Designing a minibinder for an IclR family transcriptional regulator

This site on an IclR family transcriptional regulator from Pseudomonadota poses a mixed chemical problem. An exposed strand offers backbone hydrogen bonds, while hydrophobic side chains sit close to charged ones, so a binder must cover greasy surface without stranding a charge. The structures and binding effects described here, however plausible, are computed and have not been measured.

Target sequence: MATTEQAETEGRGSGVRAYSAPALEKGFDILELLAEEPGGLTISEIAARLGRSISEVFRVIIVMERRLWLRKDPGSDRYSVTYRALDVAFRATPAQTLSQAAAPVMFDLAASINQSCHLVIRAQDRGIVVHRQESPAAVGFAIRLGTAVDLAASCSGHVLLAFTPEDRQRQILIGLLGVGPALRSALQRLKIVRAQGFEMQPSARTNGVTDLSYPVFGFDGQVAAAMTIPFLAMIDGSQLTDLDQTRETLRNAAARLSAELGAPADVNGAA

Starting binder: GKLHRYRVEAHLRPADPSETGPPHDLILHVPIPEDEVDRAPEILRALAERHAAQLNRRVKGNPAIERLD

Here is the predicted structure of the unmutated complex.
Amino acid sequence: MATTEQAETEGRGSGVRAYSAPALEKGFDILELLAEEPGGLTISEIAARLGRSISEVFRVIIVMERRLWLRKDPGSDRYSVTYRALDVAFRATPAQTLSQAAAPVMFDLAASINQSCHLVIRAQDRGIVVHRQESPAAVGFAIRLGTAVDLAASCSGHVLLAFTPEDRQRQILIGLLGVGPALRSALQRLKIVRAQGFEMQPSARTNGVTDLSYPVFGFDGQVAAAMTIPFLAMIDGSQLTDLDQTRETLRNAAARLSAELGAPADVNGAA
Amino acid sequence: GKLHRYRVEAHLRPADPSETGPPHDLILHVPIPEDEVDRAPEILRALAERHAAQLNRRVKGNPAIERLD
Repeated sequence: MATTEQAETEGRGSGVRAYSAPALEKGFDILELLAEEPGGLTISEIAARLGRSISEVFRVIIVMERRLWLRKDPGSDRYSVTYRALDVAFRATPAQTLSQAAAPVMFDLAASINQSCHLVIRAQDRGIVVHRQESPAAVGFAIRLGTAVDLAASCSGHVLLAFTPEDRQRQILIGLLGVGPALRSALQRLKIVRAQGFEMQPSARTNGVTDLSYPVFGFDGQVAAAMTIPFLAMIDGSQLTDLDQTRETLRNAAARLSAELGAPADVNGAA
Repeated sequence: GKLHRYRVEAHLRPADPSETGPPHDLILHVPIPEDEVDRAPEILRALAERHAAQLNRRVKGNPAIERLD
């Protein structure tokens, strides 16, 4: 958050730049590093990756483990992140109620289509994945829970923005893209998404994946979330439904969640 | 023989390291014959890398491996 101008000004006087808390910074660095390592890392590997001594890292890890943010696998001596971070985040955000309502709907959806699905909310200028239901299939492809997604470029982001009132939608997009051709293209795409009621995008970066997303509406008739499937076409034929069948099932699941949230029937497409 | 069920969770990165994109997970449920359980970590990592490559991705770091039975 600090700007170049702020950093220069703060470099002066007694105690300037002492607002740093090195142990806390190390704790965040360790947490974020391990979040990207599902198999975990040893203390030696953590220290090497962060460019720090083993004793430095160890002192911080002891605290993190005592507070249940990390656990060590006794067989491999690898540390990994526990559910403590998720528990704290969900208890601190309004997403807890939405995720609880979504869980049975999305469990049924994933089971019926043999695909993963996830739920994205808008938090300011980003989409945040707040619920994930992994595929029961032999091979599943899923976005990581807690991921921030690009509102202007992602399938989920298009849905969240397309069903946001136009004045607010434009304000957000100007902040993301500025004024110009990119803004115009984004607004045009969102009109299509709004008119058809969903977004579908072949993944440019992941072979064989097509993203599908439908809006979920809240009791006030406004979009509360985007329910999204990264549809994986599987060579072994383990998918239960084709892309069109999956889209229809997703539509019904999104409508079911909207109804659970109290959405008016006229915005949920029940007519 | 008897098969043991394993769950593998692998974090993916783009095959081209200059590319960016949202972090995705590859999740595999793999039966391993009882007489190959000692080699399960090697087998499962190789399978994760193969599936990641089909998606134009690479496995980042060490996959999480869990025996379900």

The binder's second strand pairs with the target along A138 to R144. Each variant is made from, and compared with, the best design so far, called the reference.

The first variant is Q54D+L55M, in the binder's helix. Q54 grazes target N207 and I235, while L55 rests on target F141 and T206 and shares a backbone hydrogen bond with N207. Predicted binding is about the same, so the reference stays. D54 gains a backbone bond to target N207 and M55 reaches target L232, but losses around target E36 to G39 may offset this.

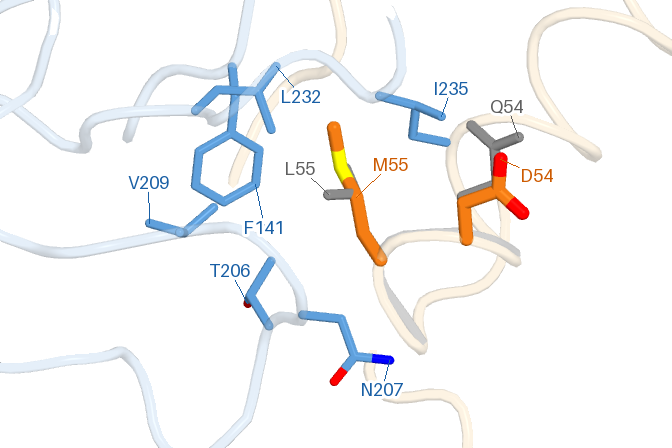
Q54D+L55M near target F141, T206, N207 and L232, with old side chains gray, new ones orange and target residues blue. Dashes in these pictures mark polar contacts in a single prediction; only those that persist from model to model count as bonds in the text.

G21D replaces a loop glycine that has no lasting target contact. Predicted binding is stronger, and the change is kept. D21 only brushes target R205, so the gain may come from longer-range charge attraction or a less flexible loop.

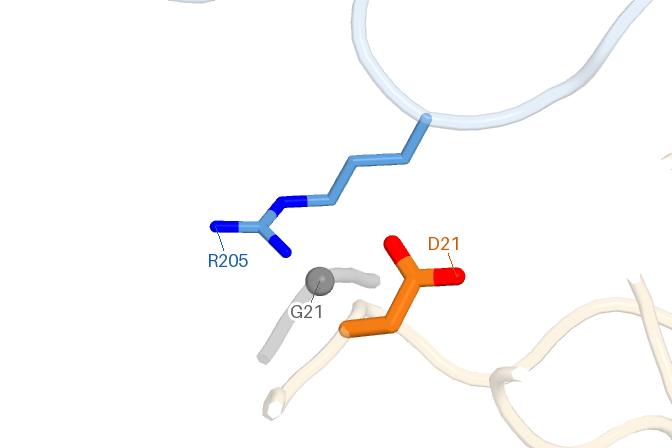
G21D beside target R205.

E19D+D25E alters the lengths of two acids. Loop residue E19 skims target R205, and D25, in the second strand, forms salt bridges with target R132 and R144. With predicted binding essentially unchanged, neither is adopted. D19 gains a bridge to target R205 while E25 loses the one to target R144, plausibly an even trade.

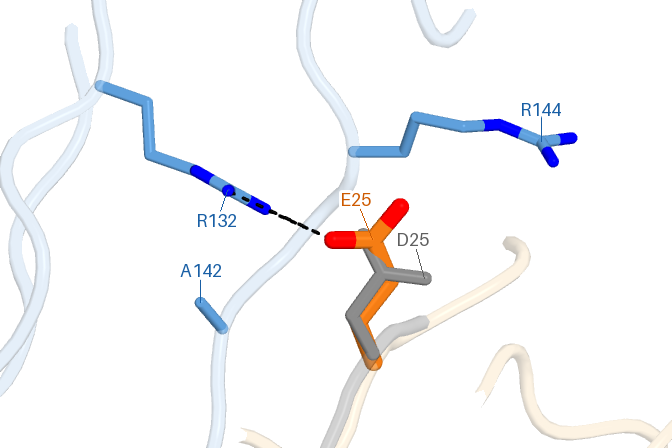
D25E with target R132, A142 and R144.

In P23L+R57H, the loop proline lies against target R144 and T147, and the third-strand arginine contacts target R205 and T206. Predicted binding becomes much stronger, making this the reference. L23 adds a backbone bond to target T147, H57 meets target F141 and T206, and binder P22 settles onto target I143 and V149. A freer backbone and less positive charge near target R205 could both help, but their effects are not separated.

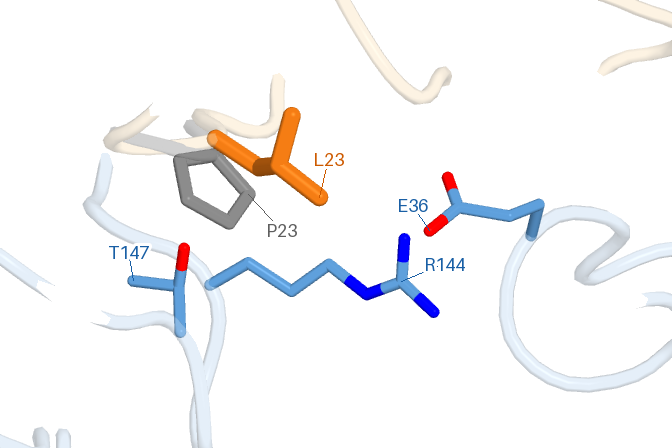
P23L near target R144 and T147, with the old binder overlaid on the new pose.

E19V removes a loop acid that by now forms a salt bridge with target R205. It makes little difference to predicted binding and is set aside. Valine still touches that arginine, suggesting that the bridge is worth little, as is common for exposed ion pairs.

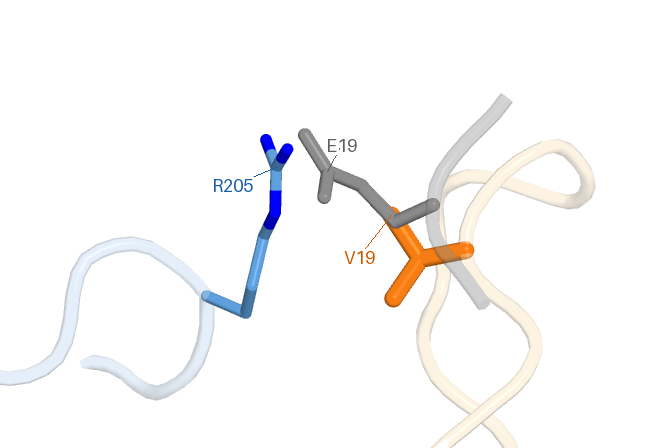
E19V beside target R205.

Next comes H11V+N56L. First-strand H11 leans on target P38 and R144, and loop residue N56 lightly touches target R205 and N207. Predicted binding is weaker, and both are dropped. L56 rests against target N207, but V11 loses target P38, and binder P22 and L23 lose contacts with target V149 and T147. That looser fit may account for the decline.

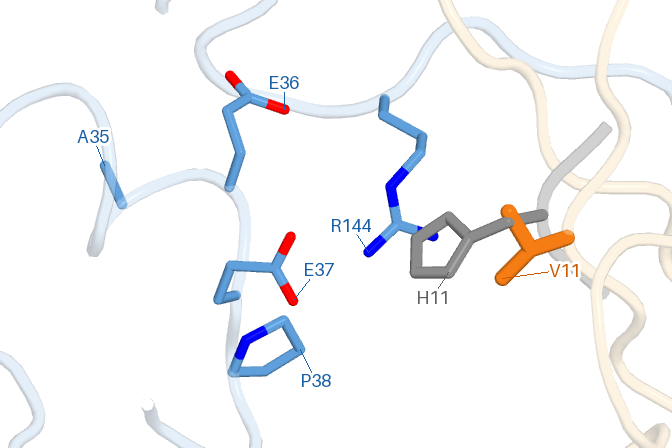
H11V with target E36, P38 and R144.

E19Q+L26F neutralizes the acid paired with target R205 and enlarges a second-strand leucine that scarcely reaches target V139 and G140. The result is much weaker predicted binding, so the reference holds. F26 covers target V139 through F141, yet binder H51 leaves target V139. The ring may crowd the helix, although it is not tested alone.

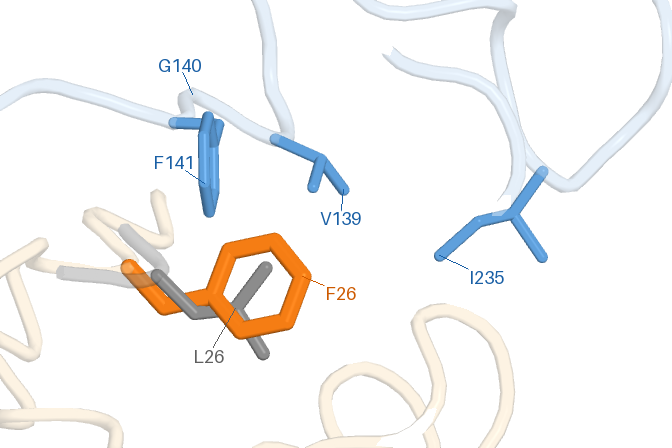
L26F against target V139, G140 and F141.

T20W+L55H changes a loop threonine at the fringe of target R205 and the helix leucine on target F141 and T206. Predicted binding weakens sharply, and the pair is discarded. W20 lies on target R205, which loses its bridge to binder E19. H55 keeps target F141 but loses T206 and the backbone bond to N207. Either a bulkier loop or a more polar helix residue could be responsible.

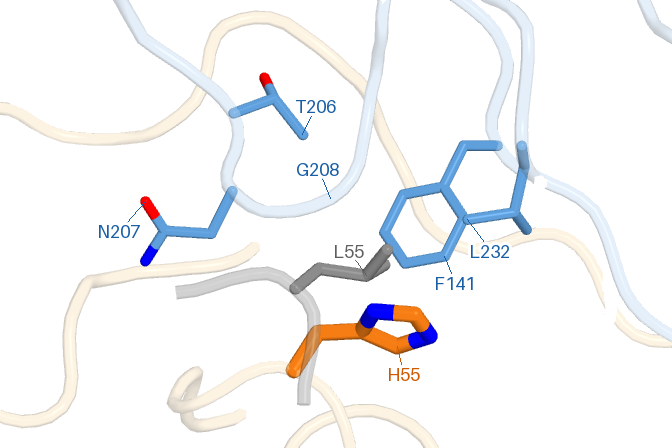
L55H among target F141, T206 and N207.

In H24Y+Q54E, the second-strand histidine sits on target F141, A142 and I143, and the helix glutamine just reaches target N207. This variant has stronger predicted binding and becomes the reference. Y24 retains target F141 and I143 and adds a backbone bond to R144, while E54 makes one to target N207. Together they may seat the strand and helix more snugly.

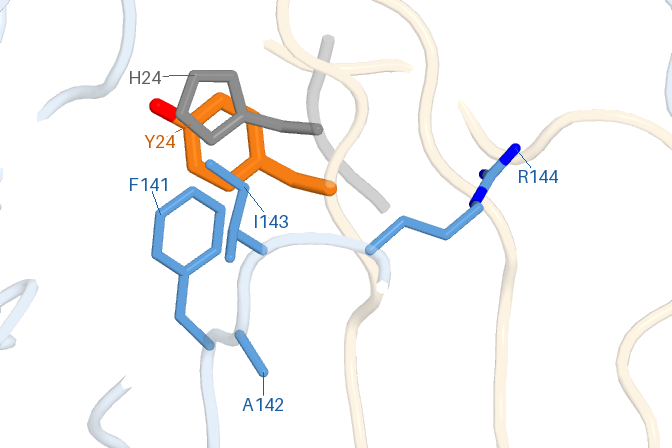
H24Y alongside target F141 through R144.

D25V+I27Y alters the second strand, where D25 bridges target R132 and R144 and I27 touches target E134. Predicted binding is far weaker, and neither change survives. Y27 adds hydrogen bonds to target S116 and S135, but V25 cannot form salt bridges, and binder E9 also loses target R132. Leaving the arginines unpaired probably outweighs the new bonds.

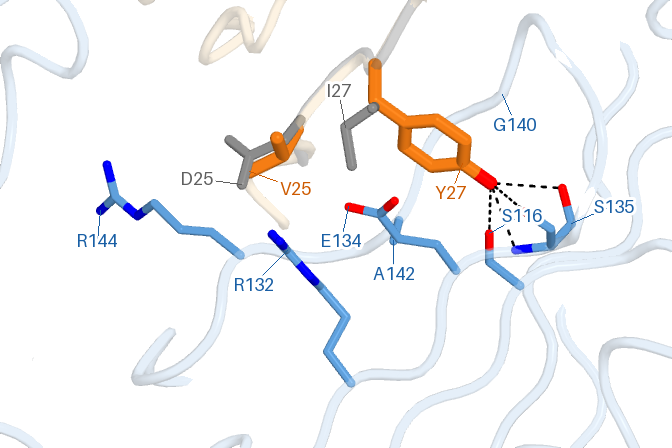
D25V+I27Y near target S116, R132, S135 and R144, with the old binder overlaid on the new pose.

R7N+N56L replaces a first-strand arginine that pairs with target E134 close to the like-charged R132, and an asparagine now bonded to the backbone of target R205. Much weaker predicted binding leaves the reference in place. The complex cannot be modelled reliably, so there are no new contacts to explain the result.

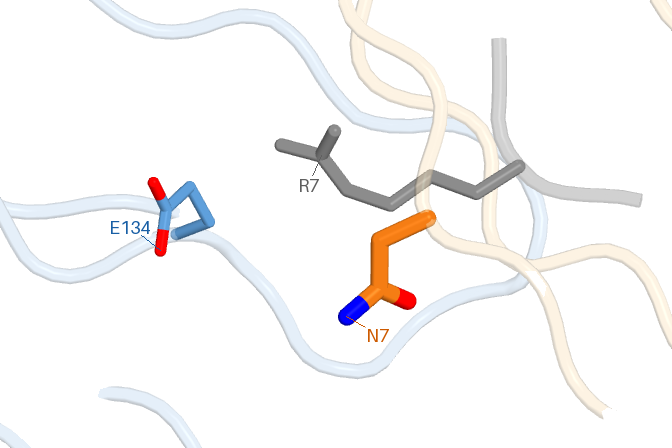
R7N with target E134.

In E9L+L28V, first-strand E9 forms a salt bridge with target R132, and second-strand L28 rests on target V139. The pair greatly weakens predicted binding and is rejected. L9 touches target P38 instead, V28 hardly reaches target A138 and V139, and hydrogen bonds to target A137, R205 and N207 disappear. Lost charge pairing and thinner packing may both contribute.

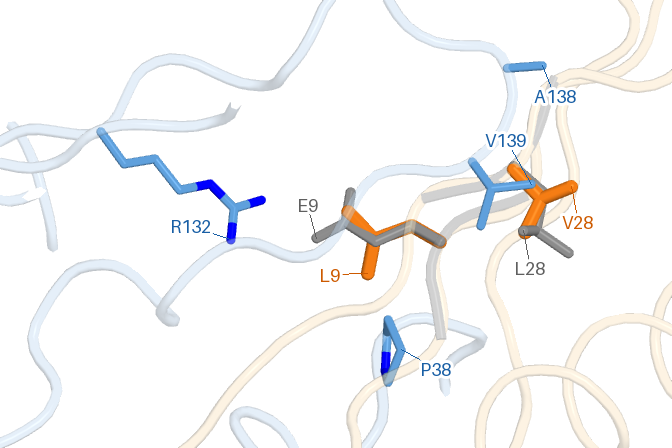
E9L+L28V near target P38, R132 and V139, with the old binder overlaid on the new pose.

E19Q+E54M removes the loop acid paired with target R205 and the helix acid whose backbone bonds to target N207. Predicted binding holds roughly level, and the reference is retained. Q19 hydrogen-bonds to target R205, while M54 keeps the backbone bond and reaches target I235. Neither charge seems essential, which casts suspicion on L26F in the earlier pairing with E19Q.

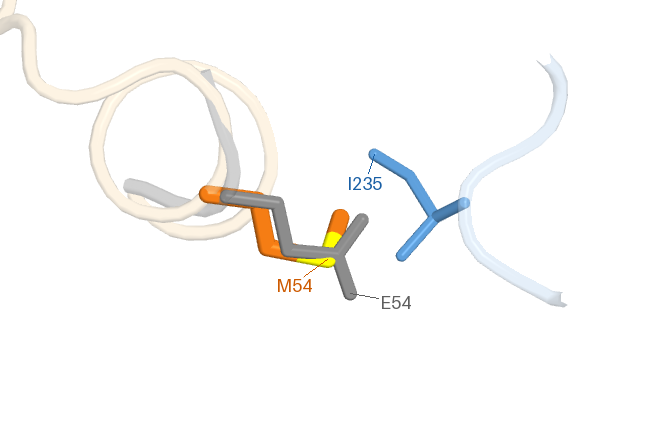
E54M beside target I235.

P22E changes the loop proline nestled against target I143 and V149. Predicted binding is much weaker, so proline stays. E22 makes a backbone bond to target R144 but gives up both hydrophobic contacts, and binder L23 loses its bond to target T147. Proline probably both fills this patch and shapes the loop.

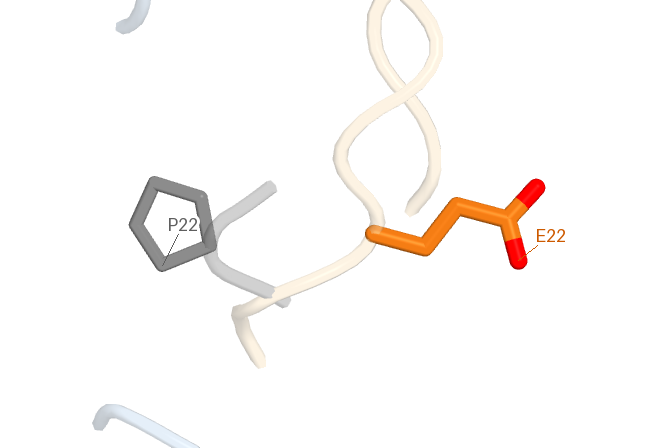
P22E, with the old binder overlaid on the new pose and no target residue close enough to draw.

L47E puts a charge at a helix position with no persistent target contact. Predicted binding comes out weaker, and the change is not kept. E47 also stays clear of the target, though binder H57 loses its hydrogen bond to target T206. Direct contacts offer no explanation; the leucine may support the binder's own fold.

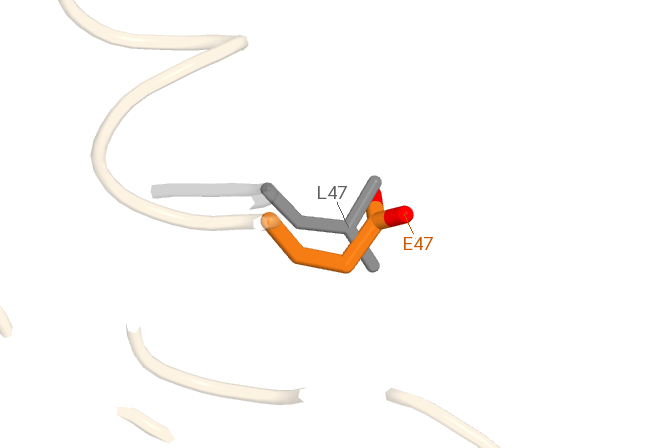
L47E, with no target residue close enough to draw.

P22F+D25M replaces the proline on target I143 and V149 and the aspartate bridging target R132 and R144. Predicted binding is far weaker, and both are dropped. F22 bonds to target R144 through its backbone but leaves the hydrophobic patch, and M25 touches both arginines without balancing their charge. Greasy bulk seems a poor substitute for the original shape and charge.

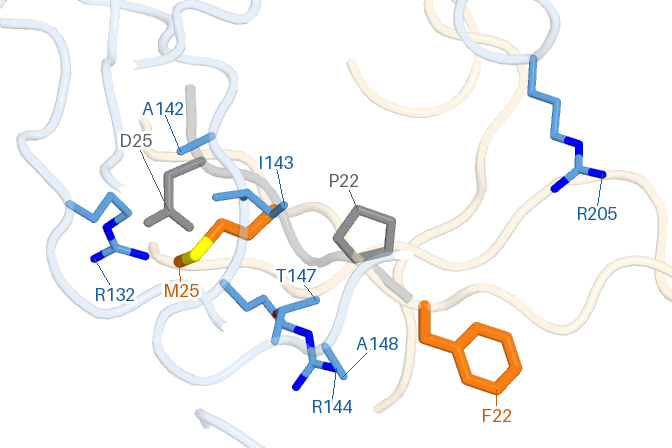
P22F+D25M near target R132, I143, R144 and T147.

The best design carries G21D+P23L+H24Y+Q54E+R57H. Its interface is modelled with confidence, and its predicted binding is much stronger than that of the starting binder.

Final binder: GKLHRYRVEAHLRPADPSETDPLYDLILHVPIPEDEVDRAPEILRALAERHAAELNHRVKGNPAIERLD

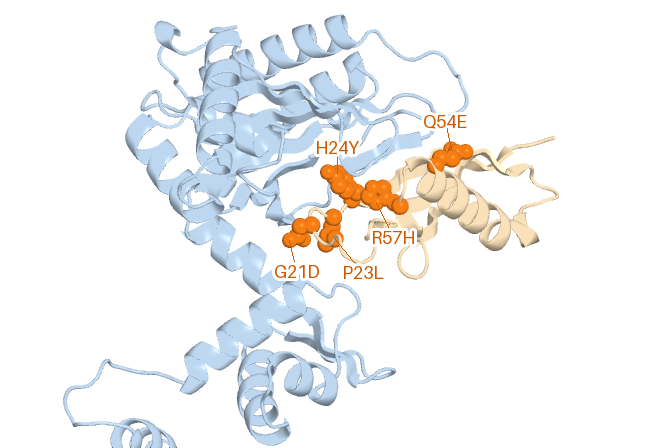
The final complex, with the target pale blue, the binder pale orange and side chains that differ from the start as orange spheres.

Against this target, the predictions favor a binder strand paired along target A138 to R144, with acids at binder positions 9 and 25 facing target R132 and, for position 25, R144. They favor binder P22 on target I143 and V149, and support keeping L28 on target V139, L55 on target F141 and R7 opposite target E134. Aspartate is preferred to glycine at binder position 21, and L23 with H57, like Y24 with E54, is favored as a pair. Binder positions 19 and 54 appear tolerant. Much of this rests on paired changes, but the predictions argue against removing the strand acids, replacing P22, enlarging L26, or making L47 or L55 polar, even when a substitute adds contacts.